User: The target is a bacterial signal transduction histidine kinase dimerisation/phosphoacceptor domain-containing protein.

Target sequence: MMTGISTEDPTDFMTPAEQQLQELQQQLVTLHQNLRTMRHTVNNHLAVIMAMAELSQRNPAQYARFSQMCLEKAPQITSAIAKFSEMMDAAVKLHKESENPPPA

Starting minibinder: MLSSFIRIFNRLLGIKEKLKLLKSYAEKAAKNPGTKEQREEFKSLMREIMDDFMNAVAEDDEDD

Predicted structure:
């Protein structure tokens, strides 16, 4: 153990295994935050679309506006899901590397 | 925990196909006034997507 010189060193002496665990834990926190953001975003888009669907049932003249809203919102829903999928792929890769690290 | 996220991701894949179908319905609706049946099918697909998404991202404690 170093004495007197390592004061104020934050995490410079973490082992490689501890660093990998911290990175995985941070990735899982970020993934959970992105899941919450995706759920909120997609639910808001779907709620707006459903409200317009109800209005278009009462007034068929609004049907073209409802369809245009779907064309605008559907790619935004797809994009939010794709962003979560990319973060999933990154987390899966990091997890596999922590189980089967390449030899030095 | 990661296995829970993988299950959610797999459920979301099915929604991707339904979103493509929704886009097709929306493109048709933008060109022509729909019949009442076509409007009901469109609304039914929307409700199906909403239900599927809610089920895909549900935070149930199934292991408890």
């Amino acid at each position: 153990m170093m004495t007197g010189i390592s004061t104020e060193d934050p995490t410079d002496f973490m082992t490689p295994a501890e660093q990998q665990l911290q990175e995985l834990q941070q990735q899982l926190v970020t993934l959970h935050q992105n899941l919450r953001t995706m759920r909120h975003t997609v639910n808001n888009h779907l709620a707006v679309i459903m409200a317009m669907a109800e209005l278009s049932q009462r007034n068929p003249a609004q049907y073209a506006r409802f369809s245009q809203m779907c064309l605008e919102k559907a790619p935004q829903i797809t994009s939010a899901i794709a962003k979560f999928s990319e973060m999933m792929d990154a987390a899966v890769k990091l997890h596999k590397e922590s189980e089967n690290p390449p030899p030095a | 925990m990661l296995s829970s996220f993988i299950r959610i991701f797999n459920r979301l894949l099915g929604i991707k196909e339904k979103l493509k179908l929704l886009k097709s319905y929306a493109e048709k609706a933008a060109k022509n006034p729909g019949t009442k049946e076509q409007r009901e099918e469109f609304k039914s697909l929307m409700r199906e997507i909403m239900d599927d998404f809610m089920n895909a991202v549900a935070e149930d404690d199934e292991d408890d």

Model: Every structure and outcome discussed here is computed, and none is an experimental measurement.

User: What does Met46Ala do, in the binder's second helix?

Model: Met46 rests against target Ile49. Shortening it is computed to be favorable, so this variant becomes the parent sequence. Ala46 only grazes target Ile49, Met50 and Phe66, but binder Leu22 now meets target Cys70, binder Arg47 meets target Met50, and the Ala26 backbone hydrogen-bonds to target Ser67. Removing bulk probably lets both helices settle closer.

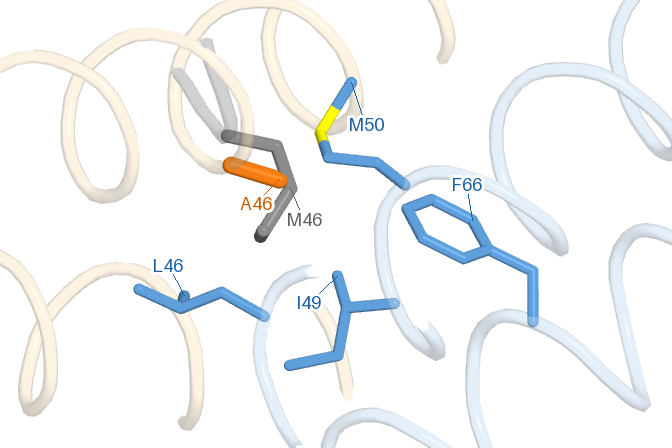
Met46Ala beside target Ile49, Met50 and Phe66, with the old side chain gray, the new one orange and target residues blue. Dashes in these pictures mark polar contacts in a single prediction; a bond that most other predictions lack is treated as absent in the text.

User: Leu19, in the first helix, touches target Ile77. How does Leu19Phe fare?

Model: It comes out behind in the prediction. The ring reaches target Thr78 as well as Ile77, but binder Lys16 loses target Ile81 and binder Leu22 loses target Cys70. The larger side chain may prop its neighbors away from the surface.

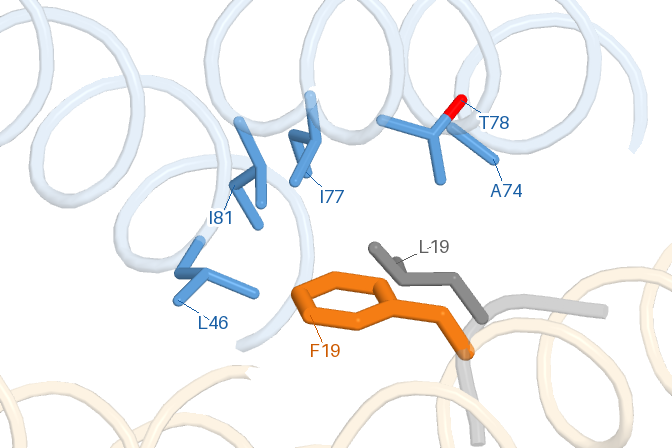
Leu19Phe with target Ala74, Ile77, Thr78 and Ile81.

User: And Phe53Ile, in the second helix?

Model: Phe53 lies among target Met38, Arg39, Val42, Asn43 and Leu46. Isoleucine is predicted to destabilize the complex severely, leaving no reliable binding arrangement. A shorter, branched side chain presumably cannot cover this patch as a flat ring does.

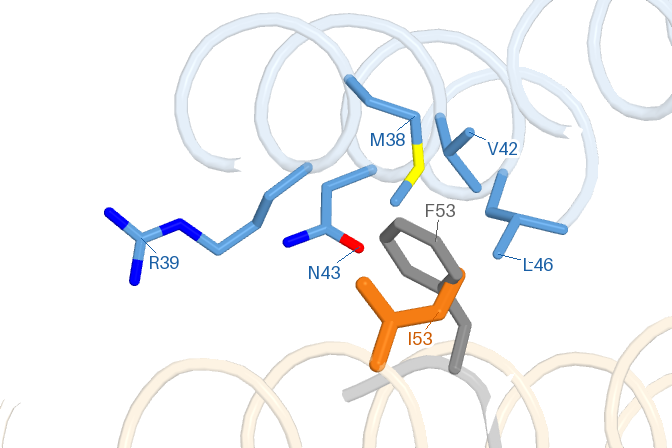
Phe53Ile amid target Met38, Arg39, Val42, Asn43 and Leu46.

User: What about Leu2Val + Asp61Glu, at opposite ends of the binder?

Model: Leu2 contacts target Leu28, Met88 and His95, while Asp61 forms a salt bridge with target Arg39. The pair leaves the prediction essentially unchanged and is not kept. Val2 merely brushes target Met88 and Val92, and Glu61 gives up the bridge for faint contact with target His32 and Leu35. Both ends seem tolerant, though the separate effects are unknown.

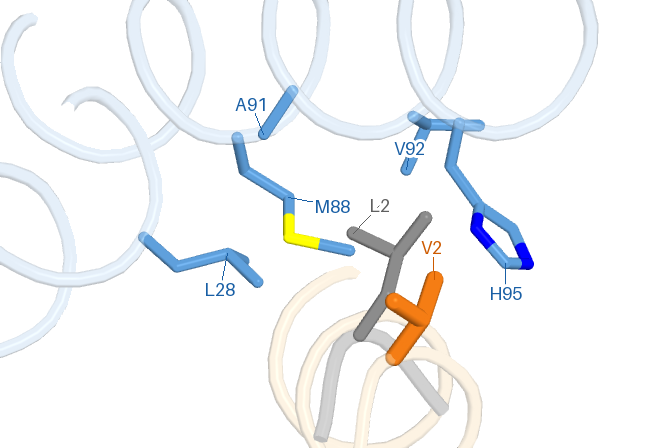
Leu2Val near target Leu28, Met88, Val92 and His95.

User: Glu62, in the binder's tail, has no lasting contact with the target. Does Glu62Asp matter?

Model: It is computed to be about neutral, so the parent sequence stays. Asp62 forms a salt bridge with target Arg39, while binder Phe9 loses target Met88. An exposed charge pair on a flexible tail may be worth little.

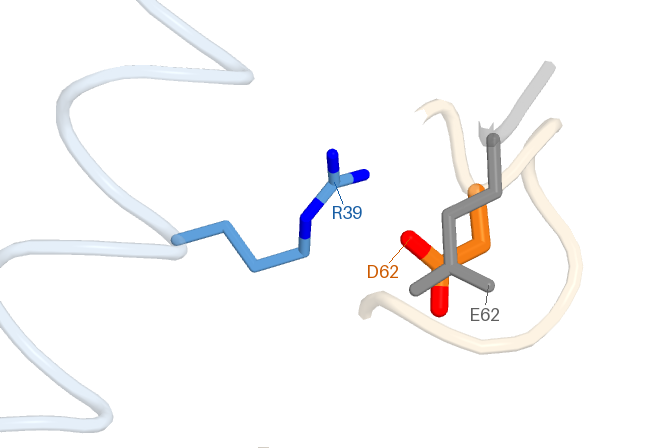
Glu62Asp with target Arg39.

User: What happens with Pro33Val + Phe53Pro?

Model: Pro33, in the loop between the binder's helices, just skims target Tyr63, and Phe53 covers the patch around target Val42. This variant comes out far behind in the prediction, with no dependable placement. Proline both removes the ring and tends to break helices, making it the likelier cause, but a contribution from Val33 cannot be excluded.

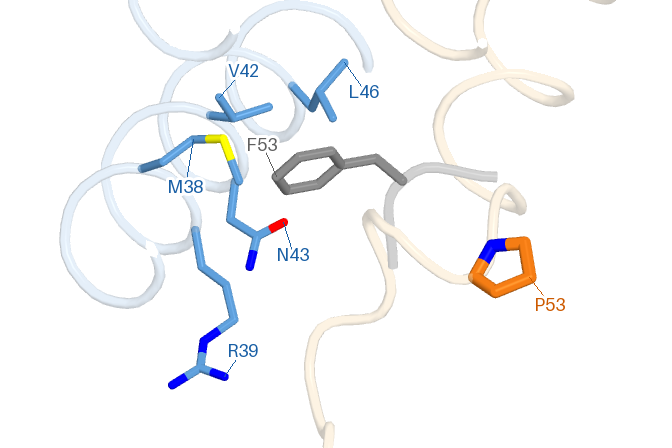
Phe53Pro, with the variant laid onto the earlier design's pose, near target Met38, Arg39, Val42, Asn43 and Leu46.

User: In the first helix, Phe9 lies against target Ser85 and Met88, and Leu19 against target Ile77. How about Phe9Ser + Leu19Tyr?

Model: Together they are computed to be strongly unfavorable, and the binder's position becomes uncertain. Tyrosine may crowd position 19, as phenylalanine seemed to, and serine may be too short for position 9. This variant cannot separate those explanations.

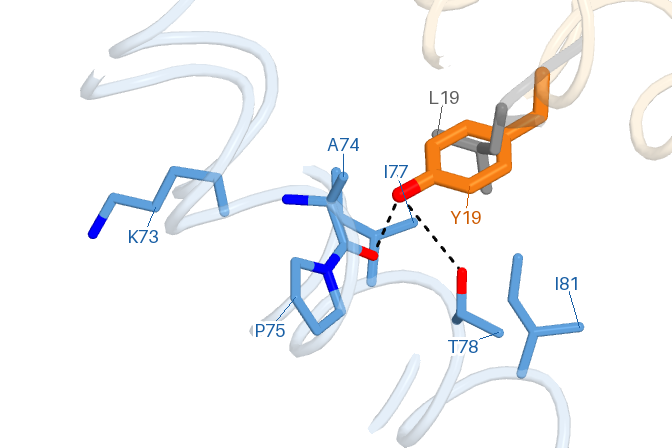
Leu19Tyr with target Ala74, Pro75, Ile77, Thr78 and Ile81.

User: Binder Phe42 contacts target Tyr63, Phe66, Ser67 and Cys70. What does Phe42Val do?

Model: The prediction hardly moves, and the parent sequence is retained. Val42 holds on to target Phe66 alone, while binder Arg39 gains a backbone hydrogen bond with target Gln57 and contact with target Pro60. Such adjustments may compensate for the ring, so a well-surrounded residue need not be essential.

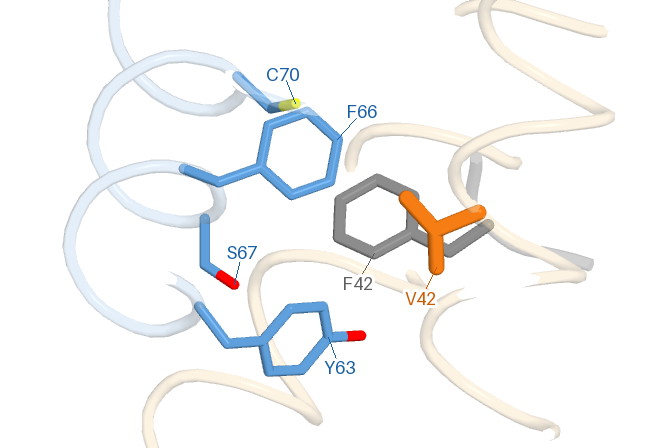
Phe42Val facing target Tyr63, Phe66, Ser67 and Cys70.

User: And Arg39Ile, near the start of the binder's second helix?

Model: The arginine leans on target Tyr63. Replacing it is predicted to destabilize the complex greatly. Ile39 touches target Ser56, Gln57 and Tyr63, but the binder's first helix loses its Lys16 and Leu22 contacts and the Ala26 hydrogen bond. A rigid, branched hydrophobe may suit this partly polar spot poorly and shift the whole binder.

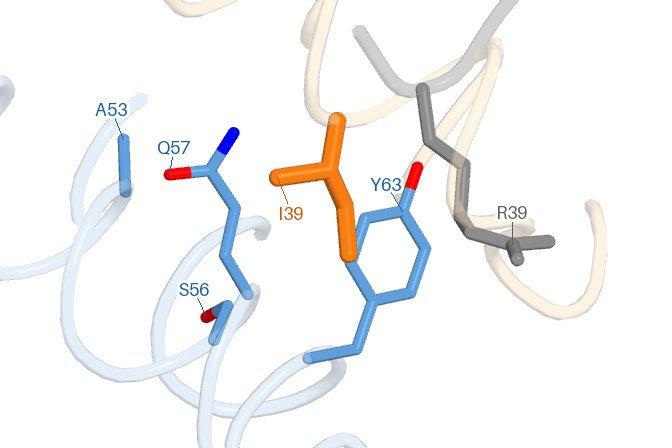
Arg39Ile beside target Ser56, Gln57 and Tyr63.

User: Binder Ala26 touches target Leu71, and its backbone hydrogen-bonds to target Ser67. What is the effect of Ala26Arg?

Model: In the prediction it falls well behind. Arg26 still reaches Leu71, but the hydrogen bond disappears, and binder Lys16, Leu22 and Phe42 lose target Ile81, Cys70 and Phe66, respectively. The helices probably approach too closely here for a long side chain.

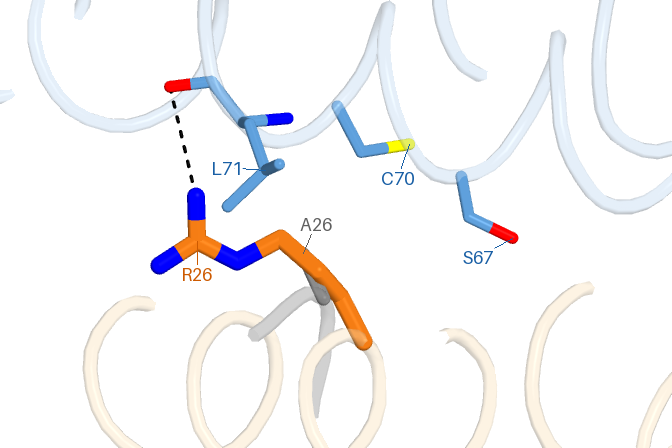
Ala26Arg against target Ser67, Cys70 and Leu71.

User: What about Leu22Glu, one helical turn earlier?

Model: Leu22 sits against target Cys70. Glutamate there is computed to be highly unfavorable. It keeps that contact, although binder Ala26 loses its hydrogen bond. The likely cost is partly burying a charge against a nonpolar surface.

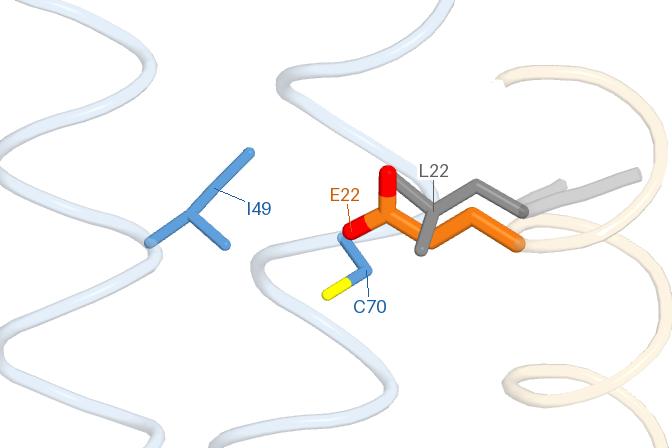
Leu22Glu near target Ile49 and Cys70.

User: How does Ile8Gln + Ala26Ile do?

Model: Ile8, early in the first helix, contacts target Leu35 and Phe84, while Ala26 nestles by target Ser67 and Leu71. The combination is predicted to destabilize the complex sharply, and no trustworthy pose emerges. Crowding at position 26 would agree with the arginine result, but making a hydrophobic contact polar at position 8 could also hurt.

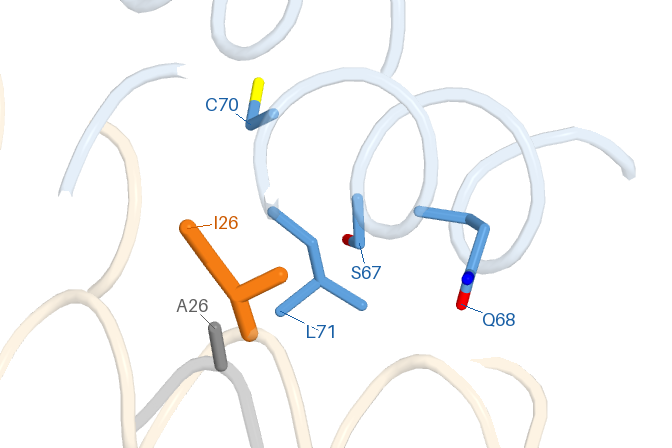
Ala26Ile with target Ser67, Gln68, Cys70 and Leu71.

User: What does Phe9Asn do to the site where the ring meets target Ser85 and Met88?

Model: This variant comes out ahead in the prediction and becomes the parent sequence, joining Asn9 to Ala46. Asparagine maintains both contacts and adds a hydrogen bond to Ser85. Binder Leu2 also gains target Val92 and binder Leu19 gains target Ala74, though binder Phe5 loses target Met88. An amide probably matches the serine hydroxyl better than a ring does. Losing the ring is therefore unlikely, by itself, to explain the Phe9Ser + Leu19Tyr result.

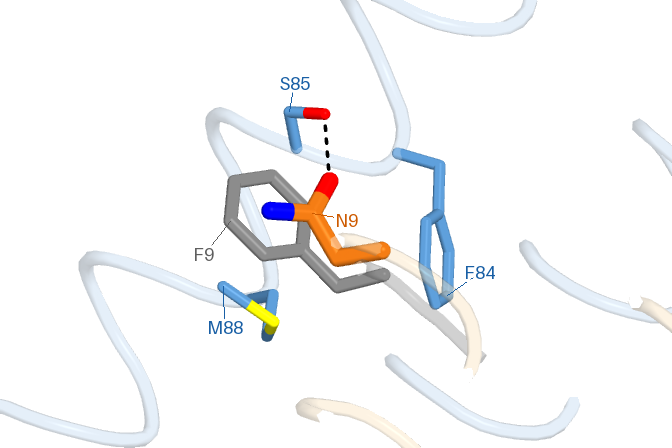
Phe9Asn beside target Phe84, Ser85 and Met88.

User: Lys16, midway along the first helix, touches target Ile81. And Lys16Leu?

Model: No real difference is predicted, so lysine stays. Leu16 contacts target Thr78 as well as Ile81. The carbon stretch of lysine may already supply the nonpolar contact this site needs.

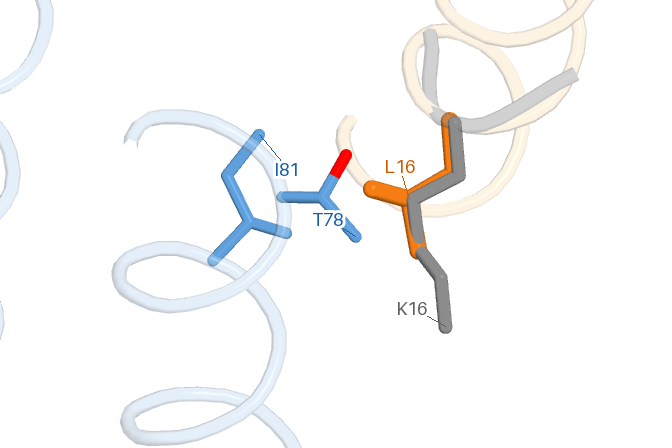
Lys16Leu with target Thr78 and Ile81.

User: What comes of Leu19Lys + Ala30Thr?

Model: Binder Leu19 now rests on target Ala74 and Ile77, and binder Ala30 lightly brushes target Ser67 and Gln68. The pair is computed to be very unfavorable. Lys19 leaves its predecessor's partners and only skims target Thr78 and Ile81, while Thr30 remains marginal. Losing leucine's hydrophobic fit is the more plausible cause, although neither substitution is isolated.

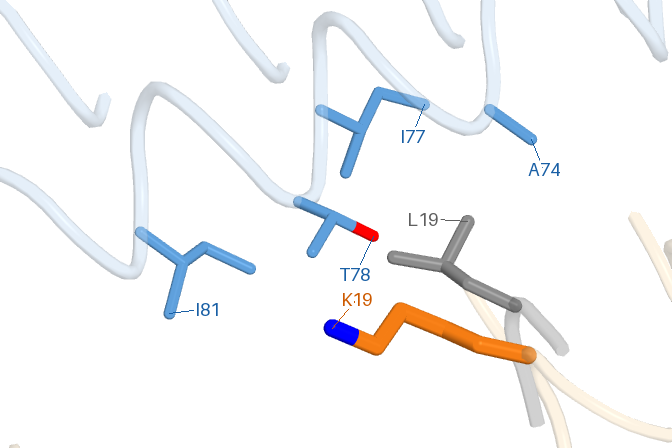
Leu19Lys near target Ala74, Ile77, Thr78 and Ile81.

User: In the second helix, binder Arg39 touches target Tyr63, and binder Met50 touches target Leu46 and Met50. How does Arg39Gln + Met50Asp fare?

Model: It is predicted to stabilize the complex, and both substitutions enter the parent sequence. Gln39 keeps target Tyr63, and Asp50 keeps only target Met50. Binder Pro33 now rests on target Tyr63 and binder Lys43 hydrogen-bonds to target Ser56, while a few first-helix contacts are lost. Glutamine, unlike isoleucine, preserves a flexible chain with a polar tip, which may suit position 39. The contacts do not explain why aspartate is accepted, and neither substitution can take the credit alone.

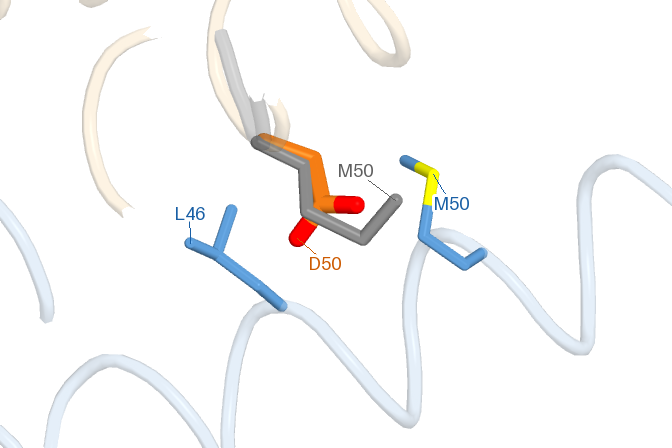
Met50Asp facing target Leu46 and Met50.

User: Binder Ala30 makes only glancing contact with target Ser67. What about Ala30Lys?

Model: It comes out level in the prediction and is not adopted. Lys30 reaches target Leu71 without apparent benefit. Near the end of the helix, a long side chain probably has room to extend toward solvent.

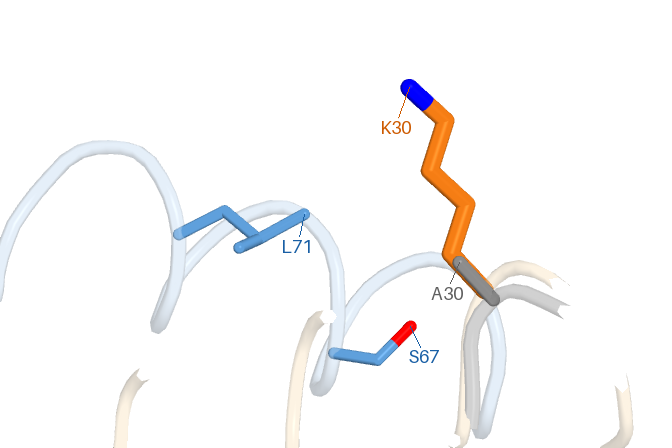
Ala30Lys with target Ser67 and Leu71.

User: Which design is best overall?

Model: The one carrying Phe9Asn + Arg39Gln + Met46Ala + Met50Asp. It comes out far ahead of the starting design in the prediction, with a confidently modelled interface.

Its sequence: MLSSFIRINNRLLGIKEKLKLLKSYAEKAAKNPGTKEQQEEFKSLAREIDDDFMNAVAEDDEDD

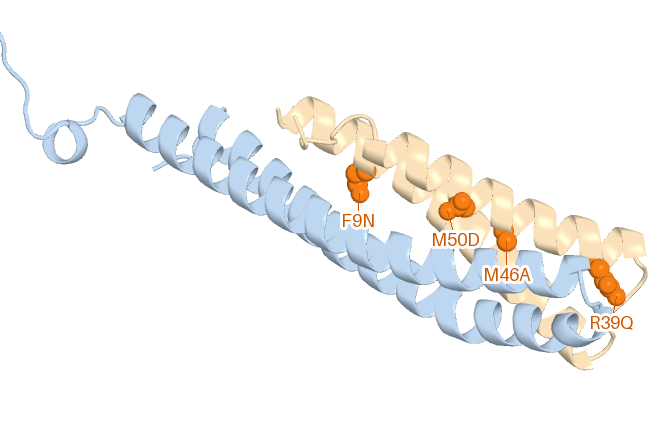
The whole final complex, with the target pale blue, the binder pale orange and side chains that differ from the start as orange spheres.

User: What does this target want from a binder?

Model: The predictions favor a closely seated pair of helices with well-fitted hydrophobic side chains. They prefer an aromatic ring at binder position 53, over target Met38, Arg39, Val42, Asn43 and Leu46. They also favor leucine at 19, against target Ala74 and Ile77, and at 22, against target Cys70. Binder Phe5, Ile8 and Leu12 cover the target surface around Leu35, Ile81, Phe84 and Met88, but none is varied alone.

Small residues are favored at binder positions 26 and 46, facing target Leu71 and Phe66. Polar ones suit particular spots: asparagine at 9 for target Ser85, and arginine or glutamine at 39 by target Tyr63, with glutamine seen only alongside Asp50. Binder positions 16, 30 and 42 and the chain ends tolerate the substitutions tried, without predicted gain.

The predictions argue against bulk at binder positions 19 and 26, negative charge at 22, isoleucine at 39 and losing the ring at 53. Extra contact at one residue tends not to help when it unseats the rest of the binder.